# Antibody variants against uracil-DNA glycosylase

An arginine projecting from a helix, with two tyrosines beside it, marked this site on uracil-DNA glycosylase. Nearby lay a pair of leucines and an acidic loop.

Target sequence, possibly a single domain: MECENLKKCPFYNDKMDIESGLGQLYKRRYCEGDKTQCARYKVFQTLGREFVPVDLYPNMHERAKKIIEQNK

Starting antibody Fv: VH: QVQLVQSGAEVKKPGASVKVSCKAFGYTFTDFDMHWVRQAPGQGLEWVGWINTKNGETKYAQKFQGRVTMTRDTSISTAYMELSRLRSDDTAVYYCARERLEGDTAPMDVWGQGTMVTVSS VL: DIQMTQSPSSVSASVGDRVTIACRASQDISKVLNWYQQRPGKAPQLLIYAASTLQSGVPSRFSGSGSGTDFTLTINSLQPEDFATYYCQQMLMTPVTFGGGTKLEIK

This is the structural model for those sequences.
Amino acid sequence: MECENLKKCPFYNDKMDIESGLGQLYKRRYCEGDKTQCARYKVFQTLGREFVPVDLYPNMHERAKKIIEQNK
Amino acid sequence: QVQLVQSGAEVKKPGASVKVSCKAFGYTFTDFDMHWVRQAPGQGLEWVGWINTKNGETKYAQKFQGRVTMTRDTSISTAYMELSRLRSDDTAVYYCARERLEGDTAPMDVWGQGTMVTVSS
Amino acid sequence: DIQMTQSPSSVSASVGDRVTIACRASQDISKVLNWYQQRPGKAPQLLIYAASTLQSGVPSRFSGSGSGTDFTLTINSLQPEDFATYYCQQMLMTPVTFGGGTKLEIK
């Protein structure tokens, strides 16, 4: 389930610092694999682009939950 | 057995260069990336940089940018770190460390024995 | 850059004691936190990865916990071979950064 938001995603387009091996892993797992597990995608789908923090990485599942709960 | 074996200790004068080797045994060298980490005497650990062993791509800590070059030779399963324009505060043990990707993390799971580089006038 | 702060910088304890070492990241690193043990004169060795998962071959008296910014390494029933320096490390972002280390001395 490839993410439909890749063209403008700052994570996918290397605008967010990440350790290089881990960055490739997250792209395969979340961006090109299963978007529904991506923390950024969850916030985007629930609340919209403006609620996705610039420092929210795909693996930050607990932080995404908090953002969603706080902005129901 | 998985092992990283580094070249021997080096003594250098300020302004010289040093090249440290790290030979991998017991695993497929190109399946795992390599980090270099140094430790000055009595001090903590400092990241120097990273190399993708398959394609040769590198990334260096800012303080070493322009002075460090990381390479590898896949035919002999060996990574190299070269540090130029040495100064006394480059005196340290230099380690190579293999990156293992596991879950959402990337531990340095195997370390070389270290190479002491001493820079003195 | 992510600053990693370890405390205490040193601790003196007896065999059989429980020792707790704290590590704080300057920003959220989720669970991308590793612990290393370095015995005197030796290279570091991976102890714990993903904040709480023991590396193969590591004794069960070691445990790790935490997520986000606050992490803890615990050694239950300290043994003589646990005399070492312990480092936490964030691996989410470049530059990769380590805590300042905690030197564990056996009384």
């Amino acid at each position: 389930m490839e993410c439909e938001n890749l063209k403008k995603c700052p994570f996918y387009n290397d605008k967010m610092d990440i350790e290089s091996g881990l960055g490739q892993l997250y792209k395969r797992r979340y961006c090109e694999g299963d978007k529904t597990q991506c923390a950024r995608y969850k916030v985007f789908q629930t609340l919209g682009r403006e609620f996705v923090p610039v420092d929210l990485y795909p693996n930050m599942h607990e932080r995404a939950k908090k953002i969603i709960e706080q902005n129901k | 057995q998985v092992q990283l074996v580094q070249s021997g200790a080096e003594v250098k004068k300020p302004g010289a260069s040093v090249k440290v080797s790290c030979k991998a045994f017991g695993y497929t060298f190109t399946d795992f990336d390599m980090h270099w980490v140094r430790q000055a005497p009595g001090q903590g650990l400092e990241w120097v940089g990273w190399i993708n062993t398959k394609n040769g791509e590198t990334k260096y800590a800012q303080k070493f940018q322009g002075r460090v070059t990381m390479t590898r030779d896949t035919s002999i399963s060996t990574a190299y770190m070269e540090l130029s324009r040495l100064r006394s505060d480059d005196t340290a043990v230099y380690y190579c460390a293999r990156e293992r990707l596991e879950g959402d993390t990337a531990p340095m799971d195997v370390w070389g024995q270290g190479t002491m580089v001493t820079v003195s006038s | 850059d992510i600053q990693m702060t370890q405390s205490p910088s040193s601790v003196s304890a007896s065999v059989g004691d429980r020792v707790t070492i704290a590590c704080r990241a300057s920003q959220d690193i989720s669970k991308v936190l590793n612990w290393y043990q370095q015995r005197p004169g030796k290279a570091p060795q991976l102890l714990i990865y993903a904040a709480s998962t023991l590396q193969s071959g590591v004794p069960s008296r070691f445990s790790g916990s935490g997520s986000g910014t606050d992490f803890t390494l615990t050694i239950n029933s300290l043994q003589p071979e646990d005399f070492a320096t312990y480092y936490c490390q964030q691996m989410l972002m470049t530059p990769v950064t380590f805590g300042g280390g905690t030197k564990l001395e056996i009384k």

All structures, and every gain, loss or tie described here, were computed rather than measured. HC and LC mark the antibody's heavy and light chains, and residues without either label belong to the target. Numbering is sequential along each chain. Each round started from the incumbent, the best design so far.

## 1. HC E99N and LC K31R

HC Glu99, in CDR-H3, sat near the like-charged Glu19, while LC Lys31, in CDR-L1, had no lasting target contact. Together, the changes seemed to hurt predicted binding and were dropped.

HC Asn99 only grazed Glu19, and LC Arg31 found no steady partner. Removing an apparent repulsion was not enough to improve the design, though either change could have caused the loss.

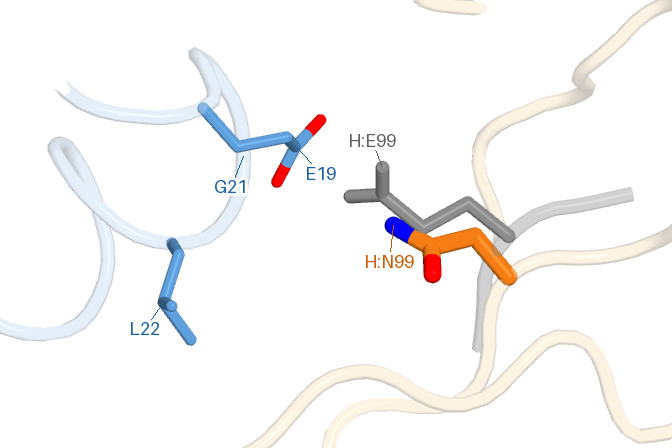
HC E99N beside Glu19, Gly21 and Leu22, with the old side chain gray, the new one orange and target residues blue. Each close-up shows one of several predicted models, with close polar atoms joined by dashes; the discussion ignores those that don't recur across predictions.

## 2. HC A106M

HC Ala106, in CDR-H3, lightly brushed Glu19 and Leu22. The variant's affinity was estimated to be far lower than the incumbent's, so alanine stayed.

The methionine lay against Gly21 and Leu22. HC Lys59 gained a hydrogen bond to Ser20, but HC His35 lost its packing against Glu19. The longer side chain may have crowded the helix and shifted the fit.

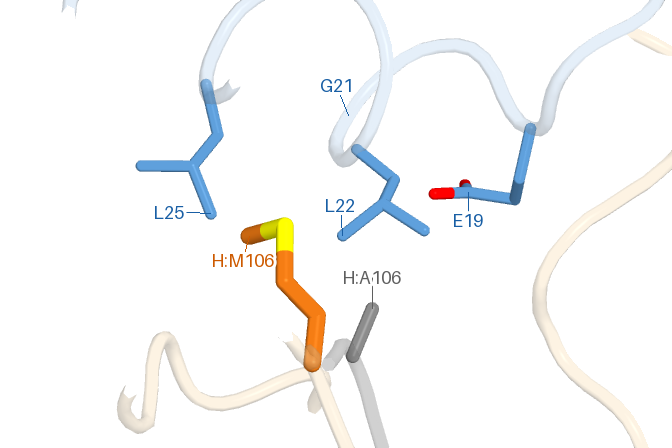
HC A106M with Glu19, Gly21, Leu22 and Leu25.

## 3. HC W50Y

HC Trp50, in CDR-H2, rested against Ser20. With tyrosine there, predicted binding stayed about level, and the incumbent stood.

HC Tyr50 kept that packing and added a hydrogen bond to Ser20. Among other shifts, LC Lys31 formed a salt bridge with Glu62, while HC Asp33 approached the like-charged Glu19. Either aromatic ring apparently served here.

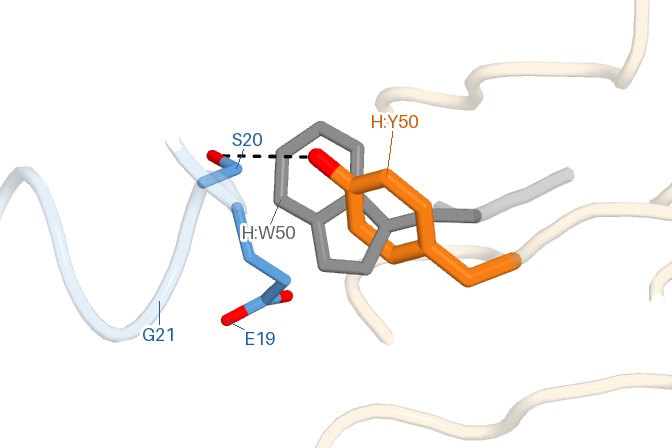
HC W50Y with Glu19, Ser20 and Gly21.

## 4. HC K59L

HC Lys59, in CDR-H2, made only glancing contact with Ser20. In the leucine variant, modelled recognition of the target was much poorer, and the change was discarded.

The variant could not be placed reliably on the target, so no contacts explained the loss. A branched hydrophobic side chain may have been ill suited to this polar spot.

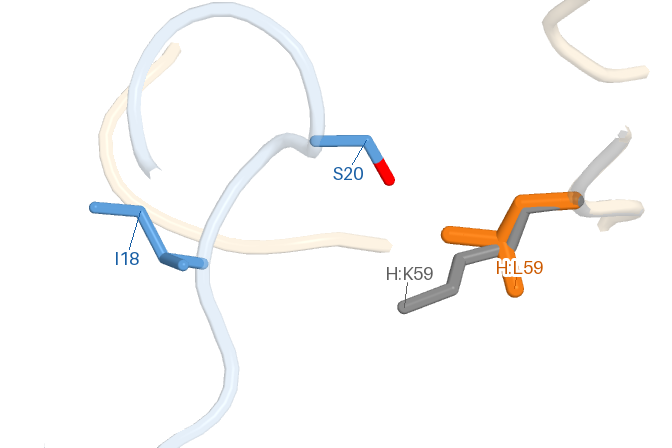
HC K59L laid onto the earlier design's pose, with Ile18 and Ser20.

## 5. LC K31N

LC Lys31, which held no target residue steadily, became asparagine. This change tended to improve predicted binding and gave a new incumbent.

LC Asn31 had no steady contact either, but HC Ala106 now packed against Leu22. The benefit was probably indirect, perhaps because a shorter, neutral side chain let the loops settle differently.

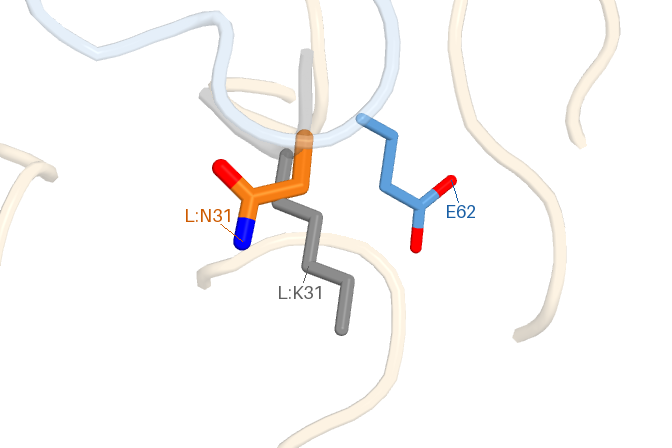
LC K31N with Glu62.

## 6. HC D104E

HC Asp104, in CDR-H3, formed a salt bridge with Arg29, a hydrogen bond to Tyr30 and a backbone hydrogen bond to Tyr26. It also packed against Tyr26 and Asn59. Lengthening it seemed to matter little for predicted binding, and aspartate was retained.

HC Glu104 lost the salt bridge, kept the other contacts and reached His61 with packing and a hydrogen bond. The new partner plausibly compensated for the old one.

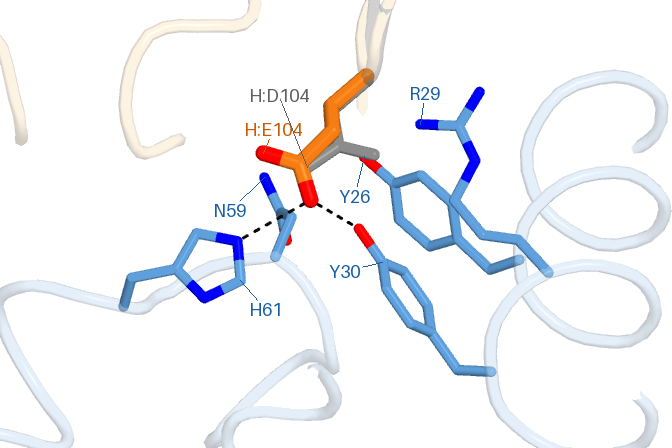
HC D104E among Tyr26, Arg29, Tyr30, Asn59 and His61.

## 7. LC T94S

In the incumbent, LC Thr94 of CDR-L3 hydrogen-bonded to the backbone of Ile18. The serine variant's affinity was estimated to be higher, and it became the incumbent.

LC Ser94 made a backbone-to-backbone hydrogen bond with Asp17, and HC Trp50 gained packing against Gly21 and Gln24. Losing threonine's methyl group may have let the antibody sit more snugly against the acidic loop and adjoining helix.

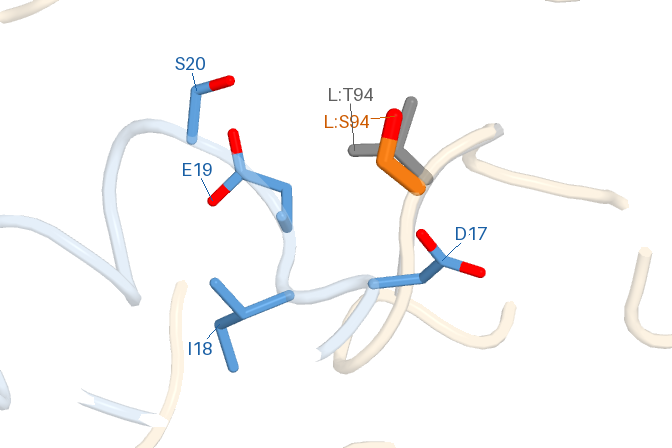
LC T94S beside Asp17, Ile18, Glu19 and Ser20.

## 8. HC L101Q

HC Leu101, in CDR-H3, leaned on Leu25. With glutamine, computed binding held roughly steady, and the change was not carried forward.

HC Gln101 still packed against Leu25 and added a hydrogen bond to the backbone of Gly21. That bond may only have repaid the cost of taking an amide out of water.

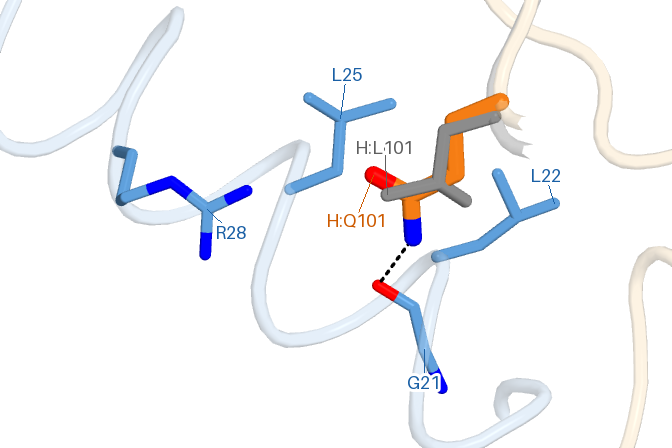
HC L101Q with Gly21, Leu22, Leu25 and Arg28.

## 9. HC P107A and LC I29V

Neither HC Pro107 in CDR-H3 nor LC Ile29 in CDR-L1 touched the target consistently. In the double variant, predicted recognition was better, and both changes entered the incumbent.

The new residues also lacked steady contacts. LC Ser30 regained the hydrogen bond to Asn59 seen in the starting design, while HC His35 stopped packing against Glu19. Altered loop shape was a plausible cause, but neither change could be credited alone.

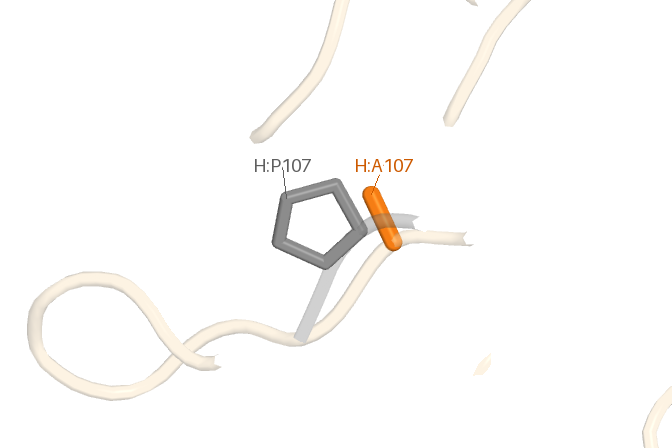
HC P107A, with no target residue close enough to be drawn.

## 10. HC N52T and LC V32T

HC Asn52, in CDR-H2, hydrogen-bonded to Gln24, and LC Val32, in CDR-L1, skimmed Leu22 and Asn59. The pair of threonines seemed to hurt predicted binding badly and was rejected.

HC Thr52 scarcely reached Gln24, while LC Thr32 kept valine's faint contacts. The lost hydrogen bond, a new hydroxyl near hydrophobic Leu22, or both could have been responsible.

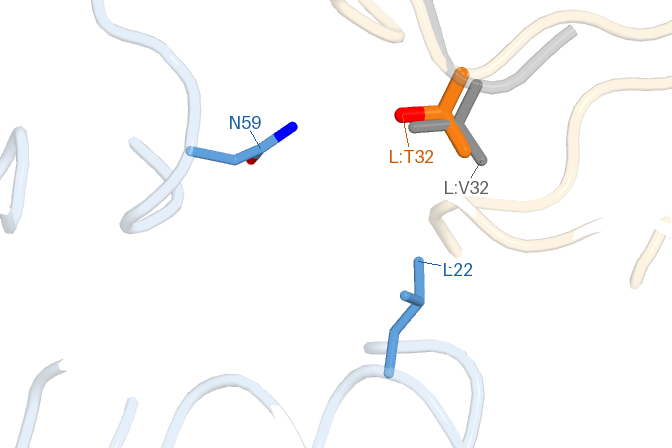
LC V32T with Leu22 and Asn59.

## 11. HC E99I and HC D104E

HC Glu99 still lay near Glu19, and HC Asp104 engaged Tyr26, Arg29, Tyr30 and Asn59. The variant's estimated affinity was lower than the incumbent's, so neither change was kept.

HC Ile99 had no steady contact, and HC Glu104 again traded Arg29 for His61. HC His35 gained a hydrogen bond to Glu19, but Gln24 lost its contacts with HC Trp50, HC Asn52 and HC Glu57. Since HC D104E alone had been neutral, suspicion fell on HC E99I, although the incumbent had changed in between.

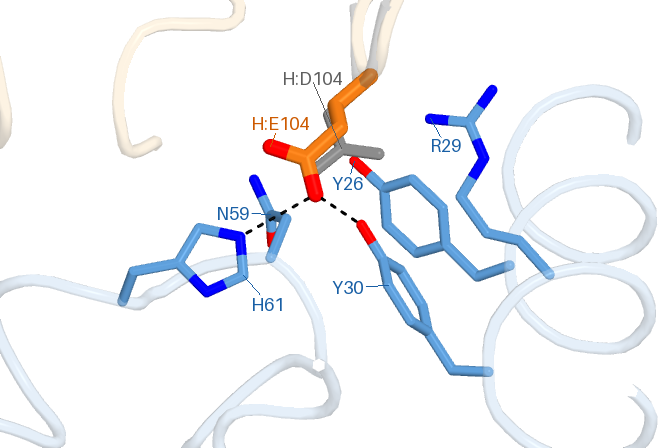
HC D104E with Tyr26, Arg29, Tyr30, Asn59 and His61.

## 12. HC D104V and LC M91Q

HC Asp104 held its polar network around Arg29, while LC Met91, in CDR-L3, lay against Glu19. With both replaced, predicted binding went down, and the incumbent remained.

HC Val104 kept the backbone bond to Tyr26 and packed against Tyr26 and Arg29, but could form neither the salt bridge nor the hydrogen bond to Tyr30. HC Leu101 also lost its packing against Leu22. LC Gln91 preserved the Glu19 contact, making valine the likelier, though unproven, cause.

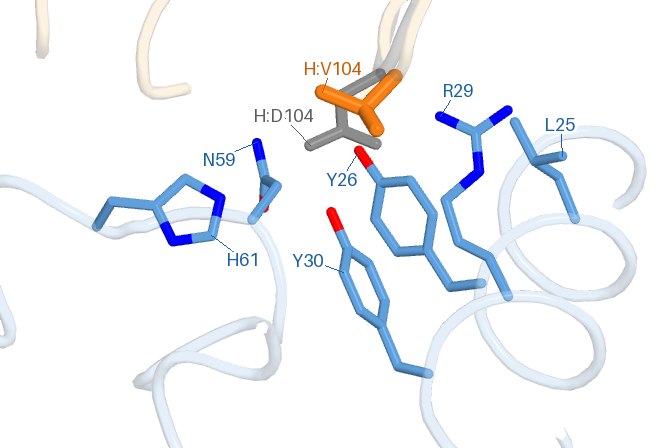
HC D104V amid Leu25, Tyr26, Arg29, Tyr30, Asn59 and His61.

## 13. LC D28T

LC Asp28, in CDR-L1, rested on Met60. Threonine there tended to worsen modelled binding and was set aside.

LC Thr28 hardly met Met60, although LC Met93 gained packing against Asp17. The branched, neutral side chain may have fitted this edge less well, or lost some attraction to nearby Arg63.

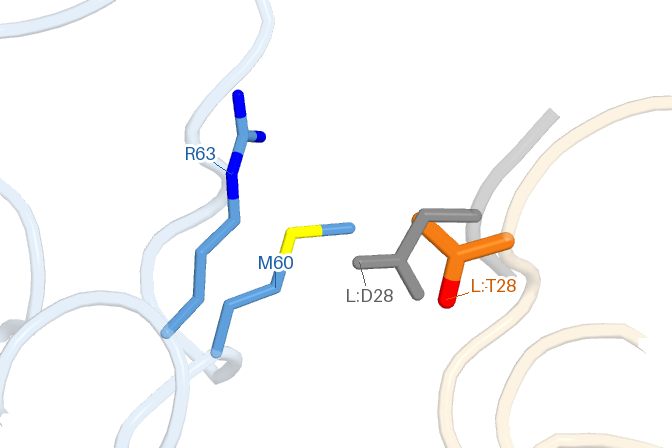
LC D28T with Met60 and Arg63.

## 14. HC D104N and LC S94N

HC Asp104 paired with Arg29, and LC Ser94 shared a backbone hydrogen bond with Asp17. The two asparagines appeared to weaken predicted binding and were not adopted.

HC Asn104 kept its bonds to both tyrosines but offered Arg29 a hydrogen bond in place of the salt bridge. LC Asn94 retained the Asp17 bond, packed against Glu19 and hydrogen-bonded to Ser20. Lost charge at the first position or added bulk at the second may have outweighed these extra contacts.

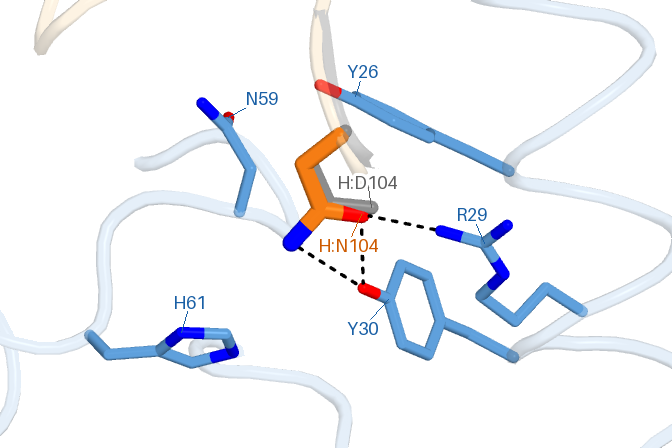
HC D104N with Tyr26, Arg29, Tyr30, Asn59 and His61.

## 15. LC V32W

LC Val32 sat just within reach of Leu22 and Asn59. The tryptophan variant's affinity was estimated to be far below the incumbent's, and valine stayed.

LC Trp32 hydrogen-bonded to Tyr26 and packed against Asn59. However, HC Leu101 lost its packing against Leu22, LC Asp28 came off Met60, and LC Ser30 lost its bond to Asn59. The large ring probably wedged these residues away from the target.

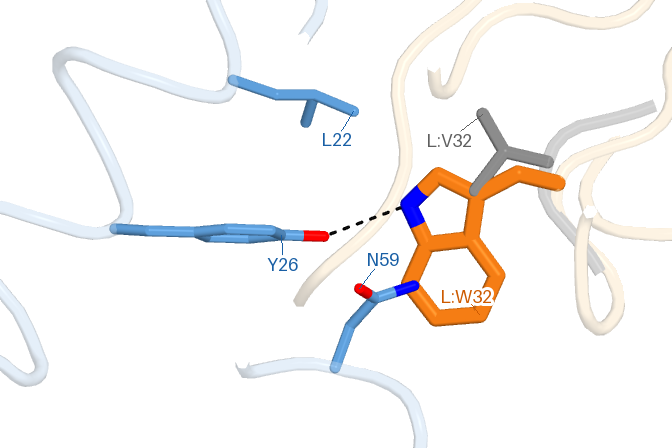
LC V32W with Leu22, Tyr26 and Asn59.

## The resulting design

The best design was the incumbent from round 9, carrying HC P107A, LC I29V, LC K31N and LC T94S. It was predicted to bind far better than the start, with a confidently modelled interface.

Final sequence: VH: QVQLVQSGAEVKKPGASVKVSCKAFGYTFTDFDMHWVRQAPGQGLEWVGWINTKNGETKYAQKFQGRVTMTRDTSISTAYMELSRLRSDDTAVYYCARERLEGDTAAMDVWGQGTMVTVSS VL: DIQMTQSPSSVSASVGDRVTIACRASQDVSNVLNWYQQRPGKAPQLLIYAASTLQSGVPSRFSGSGSGTDFTLTINSLQPEDFATYYCQQMLMSPVTFGGGTKLEIK

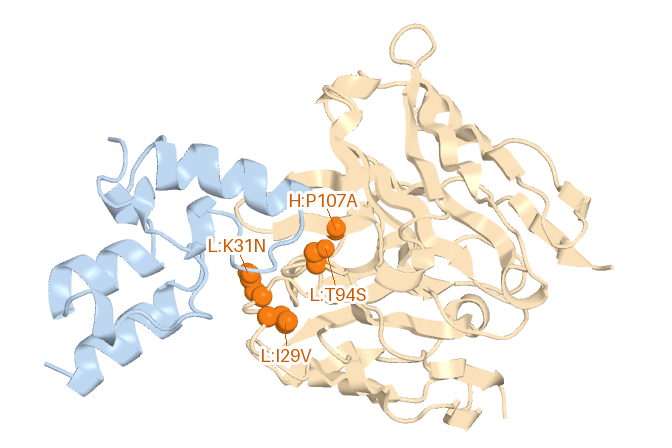
The final complex, with the target pale blue, the antibody pale orange and side chains that differ from the start as orange spheres.

## What the target wanted

The predictions favored an acidic side chain at HC 104, facing Tyr26, Arg29 and Tyr30, with aspartate and glutamate about equal. Along the helix, the best design placed an aromatic ring at HC 50 against Ser20, hydrogen-bonding groups at HC 52 and HC 57 by Gln24, and a small residue at HC 106 against Leu22. Leucine or glutamine at HC 101 could cover Leu25.

On the light chain, LC Leu92 and the small LC Ser94 held the acidic loop through backbone bonds, LC Leu92 and LC Met93 covered Tyr57, and LC Asp28 and LC Ser30 tended the Asn59–Met60 edge. Every predicted gain came with smaller side chains, mostly at positions without steady target contact.

The predictions disfavored bulk at HC 106 and LC 32, leucine at HC 59 and threonine at LC 28. Removing the charge at HC 99 or HC 104 also fared worse, as did replacing HC Asn52, though each was tried only alongside another change. An extra hydrogen bond alone was no reliable sign of a better design.